The binder covers a broad surface of a GAF domain-containing protein from an Actinomycetes bacterium: a sheet studded with tryptophans, the helices beside it, and a rim of loops bearing several acidic side chains.

Target sequence: MAHRSFALRRHGTDVAELHALDALTDQADPAAAARIVAEASAANLPEGNKTAARYLADPVRSFAVTEARSGVLEGVRVTFVRIGRKSAPDGDSSSDTTFAFAALSGQVAWTEVWPRPHWVPVSPDLAIGHEEFDARYMVAGDDPERALAPPVIECFLEAPEETFSWVSIWGDHVCAHGVHGPAGHADDDSLVKFVVSVTRAMHHAQ

Starting binder, 71 residues: MLVMRMGKFLFEITDDGLRPYRVEREGGEIRIIHEVDPDDEDDEDDEDEFELLLDIARARLRAYRRWARRR

Predicted starting complex, target first:
């Protein structure tokens, strides 16, 4: 399923749009991708989330890892994983679930960020004290001021709505979960670009 | 109050655990259609997707509660 761009037709013709996913040229083993999803799903739980891994490996289930890519984009190691219905027609992403993972060069305390629905009031327990950010997001974390330095906050503020349904940062990874189906529009490139931008912002803020 | 949207579902964190809802987007807003009922035929069709997402949401809930307790 990996797709190269149309960049090879650049000799005075229209330049083909380059997509972030096209930079992720390595195909990952689906079982390894399922374990990565399980680890990301575990947050900072020491026991992990072995149920998700077993679910994705079970051949009886109708859902599986249908796409797993990795590569380096703008100096950031990124893995993208799609989980979808095994029997879905090509191009039908309505039941897909996606994840983008970016490797950090250092350790970061556990931090989770969720988009705030307009009907959910701001809670002081889930706020960081940045008015524009707190209007859009809820935060839990052990040291959110360090994880969400100003350049990182800018990445969240610049992100289009529906880029992700949550972001988890712990240890040496940033993970973002994509929005899919009739409840929202998936944009896989935006998800990948977002984790890259956050990761770069975190590296520069150090 | 914390909510976690995951695909066509939204999970509300309550004192008793997670309360799952089926959601849609209408215009620029997320709209709750109904609370998930495992006996409903429509919810039954999405059972494998729901089980996976619920398991992920439960892991997030456990992490959130450990953090909240130590604050």
């Amino acid at each position: 399923m990996a797709h190269r761009s149309f960049a090879l037709r650049r000799h005075g013709t229209d330049v083909a749009e380059l997509h972030a996913l096209d930079a992720l040229t390595d195909q990952a083993d689906p079982a390894a991708a399922a374990r990565i999803v399980a680890e990301a799903s575990a947050a900072n739980l020491p026991e992990g989330n072995k149920t998700a891994a077993r679910y994705l490996a079970d051949p009886v289930r109708s859902f599986a890892v249908t796409e797993a890519r990795s590569g380096v984009l703008e100096g950031v190691r990124v893995t993208f994983v799609r989980i979808g219905r095994k029997s879905a027609p090509d191009g039908d992403s309505s039941s897909d679930t996606t994840f983008a993972f970016a490797a950090l060069s250092g350790q970061v305390a556990w931090t989770e960020v969720w988009p705030r629905p307009h009907w959910v009031p701001v809670s002081p327990d889930l706020a960081i004290g940045h008015e524009e950010f707190d209007a859009r997001y809820m935060v839990a974390g052990d040291d959110p001021e360090r994880a969400l330095a100003p350049p990182v906050i800018e990445c969240f503020l610049e992100a289009p709505e529906e880029t992700f349904s949550w972001v988890s940062i712990w240890g040496d990874h940033v993970c973002a979960h994509g929005v899919h189906g009739p409840a929202g529009h998936a944009d896989d490139d935006s998800l990948v670009k977002f984790v890259v931008s956050v990761t770069r912002a975190m590296h520069h803020a150090q | 109050m914390l909510v976690m949207r995951m695909g066509k579902f939204l999970f509300e964190i309550t004192d008793d655990g997670l309360r799952p809802y089926r959601v849609e987007r209408e215009g620029g807003e997320i709209r709750i259609i109904h609370e998930v009922d495992p006996d409903d035929e429509d919810d039954e069709d999405d059972e494998d997707e729901f089980e996976l997402l619920l398991d992920i949401a439960r892991a997030r809930l456990r992490a959130y509660r450990r953090w909240a307790r130590r604050r």

In the starting model, the binder's first strand ran past the target's Trp114, Pro117 and Trp166, while its helix stretched from the target's Tyr55 to Trp110 and Asp142. All structures and binding effects here are computed predictions, not measurements, and may be mistaken.

## Trial 1: Positions 8 and 66

Lys8→His changed a binder loop residue that grazed the target's Ser94, Ser95 and His180, and Arg66→Glu a helix residue resting against Pro46. The pair ranked better than the start and became the current lead. His8 met the target's Pro182, while Glu66 had no lasting partner. The histidine ring may fit that loop, but neither replacement was tested alone.

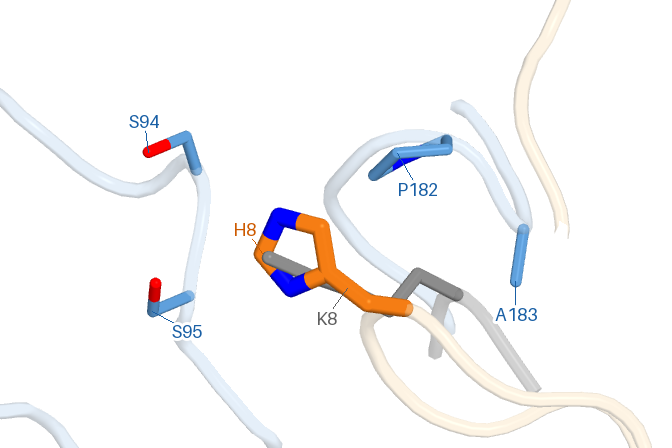
Lys8→His near the target's Ser95 and Pro182, with the old side chain gray, the new one orange and target residues blue. Throughout, dashed lines are the polar contacts of just the one model drawn; some don't hold up in repeat predictions, and the text doesn't count them.

## Trial 2: Positions 7 and 60

Gly7→Pro came with Arg60→Lys. The loop glycine shared a backbone hydrogen bond with the target's Ala183; the helix arginine bonded to the backbone of Ala40 and Ser41 and paired with Glu112. The design ranked far worse. No reliable pose emerged, so contacts cannot explain it, though proline's rigid ring might distort the loop.

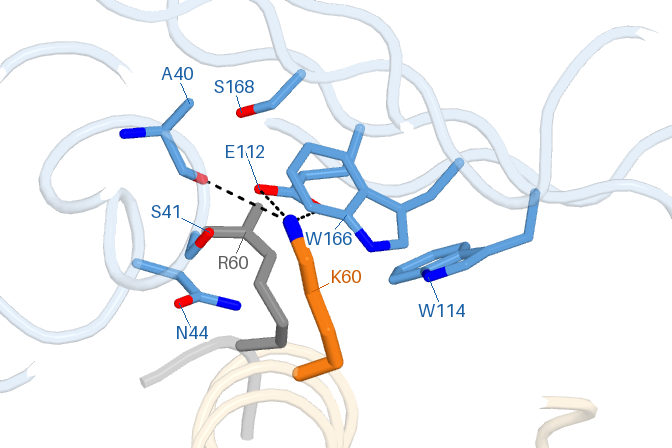
Arg60→Lys, with the target's Ser41, Glu112 and Trp166.

## Trial 3: Positions 7 and 62

Gly7→Tyr replaced the same glycine, and Arg62→Lys a helix residue lying against the target's Leu45. Together they ranked far worse than the current lead. Tyr7 hydrogen-bonded to the target's Ser95 instead of Ala183, while Lys62 still touched Leu45. The loop probably favors glycine's small size and backbone freedom.

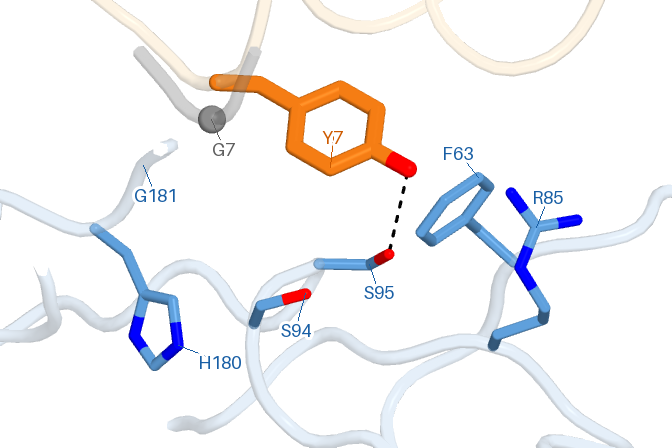
Gly7→Tyr among the target's Ser94, Ser95 and His180.

## Trial 4: Positions 4 and 51

Met4→Tyr altered a strand residue just brushing the target's Trp114 and Ser165; Glu51→Trp, a helix residue salt-bridged to Arg61. The result ranked worse. Tyr4 settled against Trp114, but Trp51 found no steady contact. Either the lost charge pair or a poorly fitting ring at position 4 could be responsible.

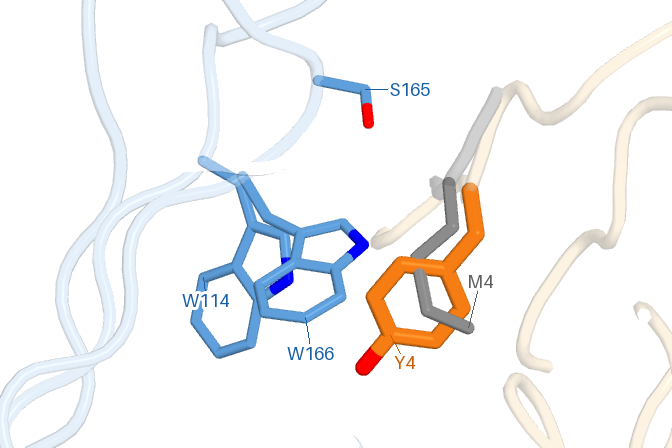
Met4→Tyr beside the target's Trp114, Ser165 and Trp166.

## Trial 5: Position 25

Arg25→Asn shortened a third-strand residue that paired with the target's Glu162 and bonded to the backbone of Pro182. The ranking hardly moved, and the current lead stayed. Asn25 kept neither contact, suggesting that they contributed little.

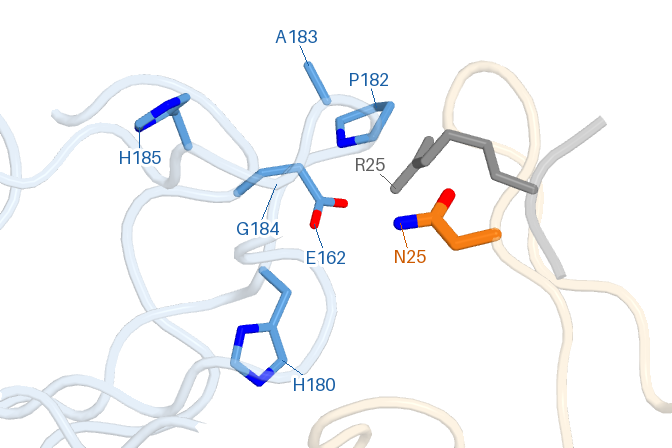
Arg25→Asn near the target's Glu162 and Pro182.

## Trial 6: Position 5

Arg5→Leu replaced a first-strand residue that had a salt bridge to the target's Glu162, a backbone hydrogen bond to Ser165 and contact with Ala183. It ranked better and was carried forward. Leu5 only skimmed Pro117, Ser165 and Ala183, so the contacts do not explain the gain; perhaps a compact nonpolar side chain is easier to accommodate here.

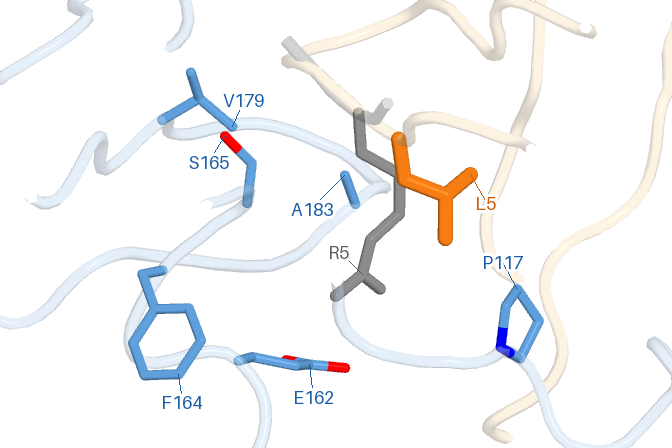
Arg5→Leu with the target's Pro117, Glu162 and Ser165.

## Trial 7: Positions 2, 55, 60 and 63

Leu2→Met in the strand accompanied Asp55→Glu, Arg60→Lys and Ala63→Arg in the helix. On the target, Leu2 touched Trp114 and Met138, Asp55 touched Thr51, Arg60 engaged Ala40, Ser41, Glu112 and Trp166, and Ala63 met Trp110. This combination ranked better and became the current lead.

Met2 additionally reached Leu126, Glu55 stayed on Thr51, and Lys60 kept all of arginine's partners except Ala40. Arg63 lay along Ala43, Leu45 and Trp110 and formed a salt bridge with Asp142. Its long stem and charged tip plausibly suit a nonpolar patch with an acidic edge, though the credit cannot be divided.

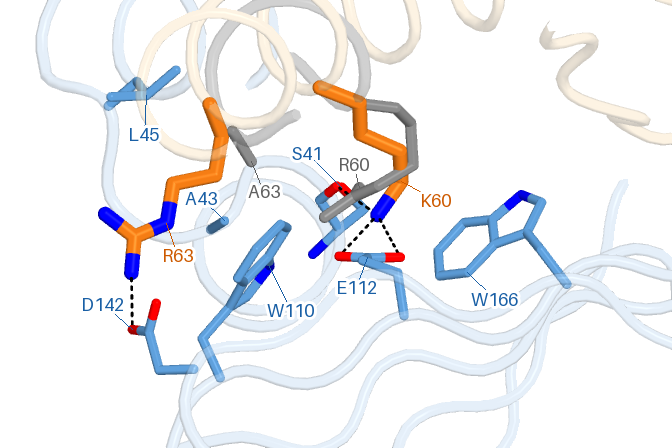
Arg60→Lys and Ala63→Arg with the target's Ser41, Trp110, Glu112 and Asp142.

## Trial 8: Position 71

Arg71→His changed the binder's C-terminal residue, which held the target's Asp125 by a salt bridge and a hydrogen bond to its backbone. The design ranked worse. His71 left Asp125 and only grazed Asp142. Distant contacts also shifted, so the lost bridge need not be the cause.

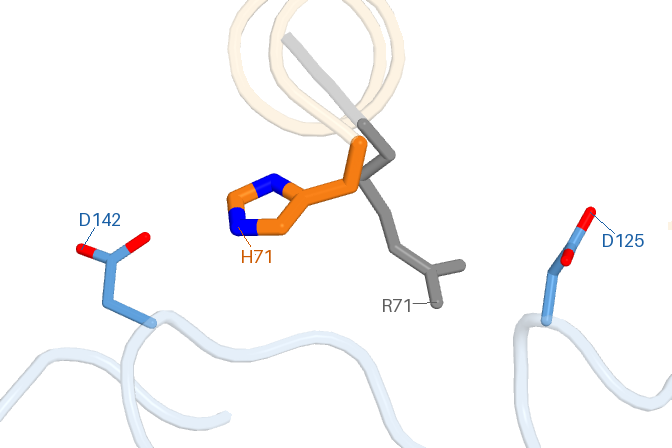
Arg71→His near the target's Asp125 and Asp142.

## Trial 9: Positions 51 and 63

Glu51→Asp and Arg63→Leu replaced helix residues salt-bridged to the target's Arg61 and Asp142, respectively. A worse ranking followed. Asp51 still touched Tyr55, and Leu63 still covered Ala43, Leu45 and Trp110, but both bridges were gone. Reach and charge therefore seem to matter at one or both positions.

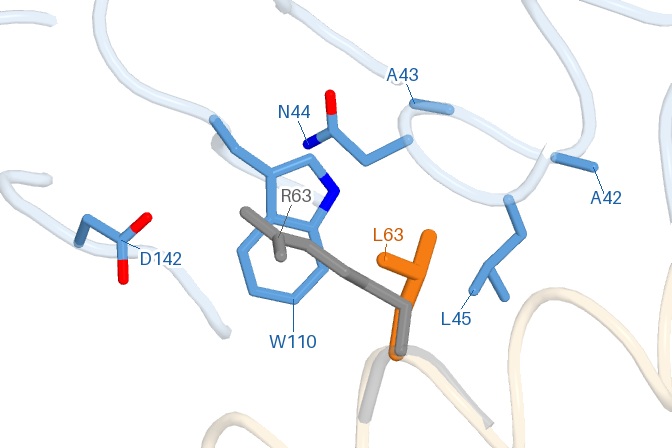
Arg63→Leu beside the target's Leu45, Trp110 and Asp142.

## Trial 10: Positions 3, 27, 60 and 64

This trial combined Val3→Ile, Gly27→Tyr, Lys60→Ser and Tyr64→Leu. On the target, Val3 touched Pro117, Gly27's backbone bonded to Glu162, Lys60 paired with Glu112, and Tyr64 lay against Leu126 and Ala140. It ranked far worse. Ile3 added Met138, Tyr27 had no stable partner, and Leu64 moved to Trp110 and Trp114. Ser60 scarcely reached lysine's partners, a plausible cause among several.

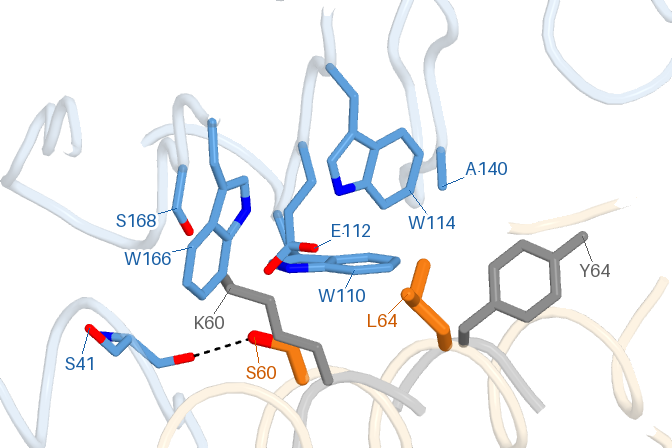
Lys60→Ser and Tyr64→Leu with the target's Trp110, Glu112, Trp114 and Trp166.

## Trial 11: Positions 5, 10, 25 and 60

Leu5→Val, Leu10→Val and Arg25→Lys in the strands joined Lys60→Thr. Leu5 had touched the target's Pro115 and Ser165, Leu10 its Trp119, Arg25 its Glu162 and Phe164, and Lys60 its Ser41, Glu112 and Trp166. The set ranked far worse. The pose shifted: Val5 met Ala183, Val10 drew away from Trp119, and Thr60 made no salt bridge. Lys25 paired with Glu162, apparently too little compensation for the shorter side chains.

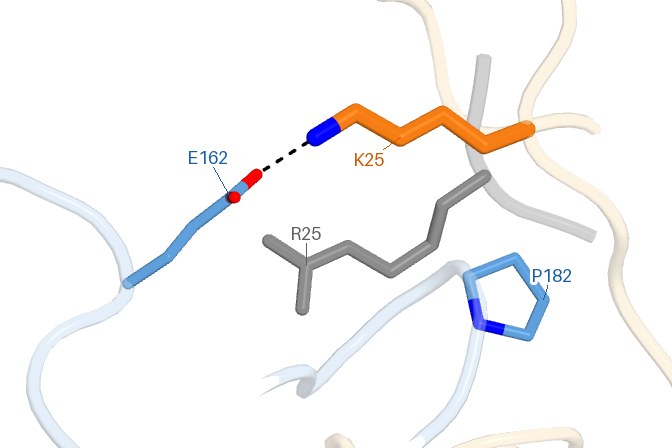
Arg25→Lys near the target's Glu162 and Pro182, with the old binder overlaid on the new pose.

## Trial 12: Position 62

Arg62→Leu replaced a helix residue now paired with the target's Glu47. It ranked about level with the current lead and was not kept. Leu62 leaned on the target's Leu45, seemingly an even trade of charge pairing for nonpolar contact.

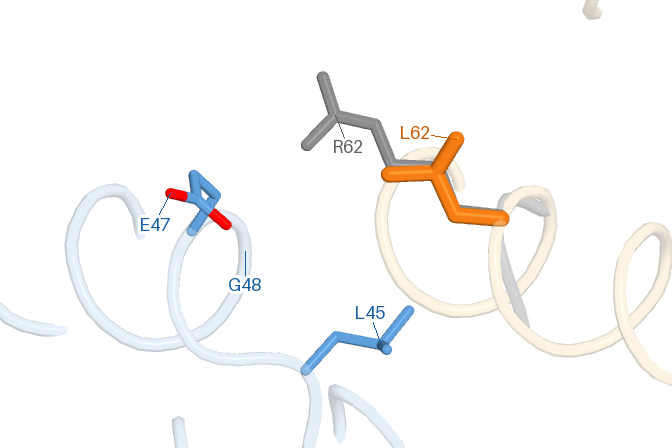
Arg62→Leu beside the target's Leu45 and Glu47.

## Trial 13: Positions 1 and 60

Met1→Arg changed the residue resting on the target's Val120, and Lys60→Met the one engaging Ser41, Glu112 and Trp166. The pair ranked far worse. Arg1 made only glancing contacts. Met60 kept Trp166 but lost the hydrogen bond and salt bridge, suggesting that length without charge is insufficient, although Arg1 may share the blame.

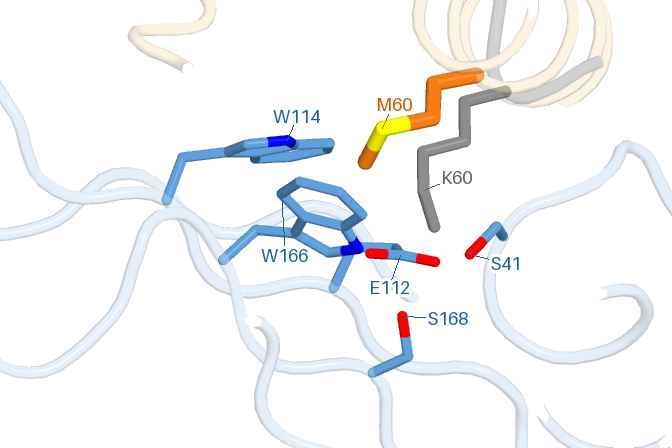
Lys60→Met among the target's Ser41, Glu112 and Trp166.

## Trial 14: Positions 29 and 71

Glu29→Arg reversed a fourth-strand charge close to the target's His118, while Arg71→Gln replaced the partner of the target's Asp125. The ranking was essentially unchanged, and neither was kept. Arg29 rested against His118 and Gln71 lost steady contact. Either the terminal salt bridge is dispensable or the effects cancelled.

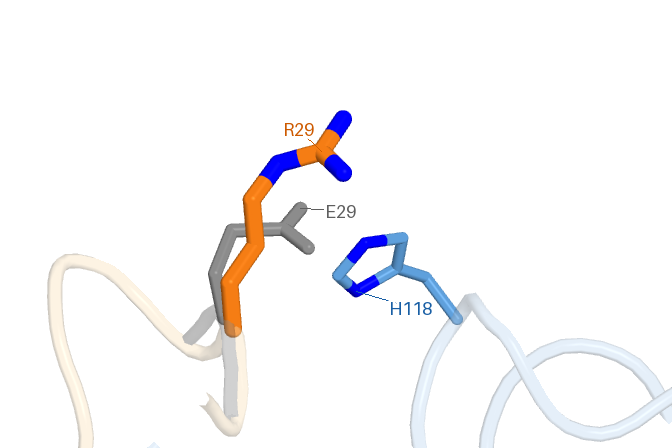
Glu29→Arg beside the target's His118.

## Trial 15: Positions 4, 6, 52 and 62

Met4→Val, Met6→Ser, Leu52→Phe and Arg62→Glu came together. The methionines had touched the target's Trp114 and Trp166, respectively; Leu52 sat among Tyr55, Leu56, Phe63 and Ile83; Arg62 paired with Glu47. This design ranked far worse. Val4 switched to Trp166, Ser6 made little contact, Phe52 lost Phe63, and Glu62 met Leu45. Poorer coverage of the tryptophans is one likely contributor.

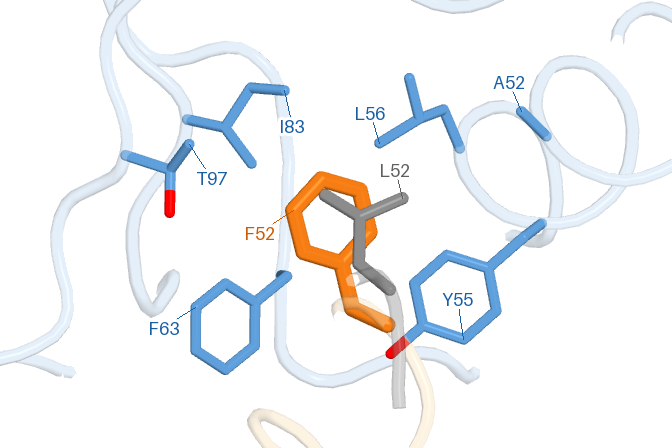
Leu52→Phe among the target's Tyr55, Leu56, Phe63 and Ile83.

## Trial 16: Position 4

Met4→Leu alone changed the strand residue lying against the target's Trp114. It ranked far worse. Leu4 still touched Trp114, but the binder's Met1 lost Val120 and its Leu5 lost Pro115 and Ser165. A branched side chain may displace the strand where flexible methionine fits.

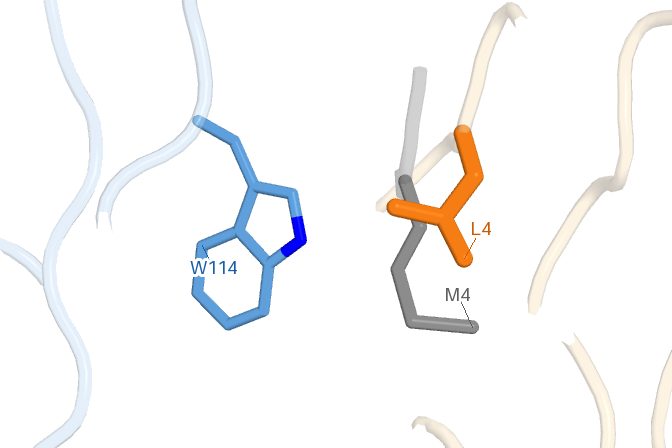
Met4→Leu against the target's Trp114.

## Trial 17: Position 26

Glu26→Lys reversed a third-strand charge at the fringe of the target's Glu162. The design ranked about the same and was not adopted. Lys26 remained equally peripheral, probably too loosely engaged for its charge to matter. The binder's Arg71 also lost its bridge to Asp125 without evident cost.

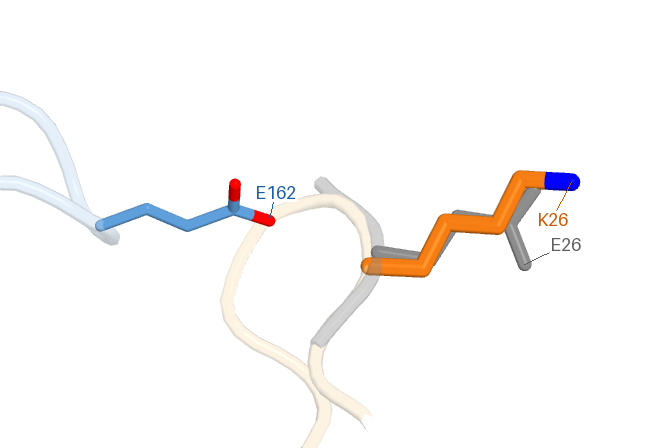
Glu26→Lys near the target's Glu162.

## What the predictions favor

The best design came from trial 7 and ranked far better than the start, with a confidently predicted interface. It carried Leu2→Met, Arg5→Leu, Lys8→His, Asp55→Glu, Arg60→Lys, Ala63→Arg and Arg66→Glu.

Final sequence: MMVMLMGHFLFEITDDGLRPYRVEREGGEIRIIHEVDPDDEDDEDDEDEFELLLEIARAKLRRYREWARRR

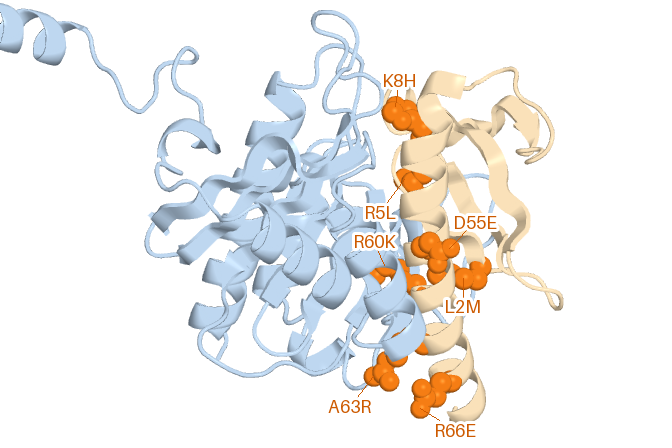
The final complex, with the target pale blue, the binder pale orange and side chains differing from the start as orange spheres.

The predictions favor a nonpolar first strand, with methionines over the target's Trp114 and Trp166, especially Met4, and leucine rather than arginine at position 5. Along the helix, they favor long charged side chains that both pack and pair: Lys60 with the target's Glu112, and probably Arg63 with Asp142 and Glu51 with Arg61. The binder's Leu52 and Trp67 cover nonpolar patches around the target's Tyr55 and Trp110, though neither was tested alone. Binder positions 25, 26 and 62 tolerated single replacements.

They disfavor leucine at position 4 and histidine at 71. On the less direct evidence of combined replacements, they also argue against giving up Gly7 or putting an uncharged side chain at position 60.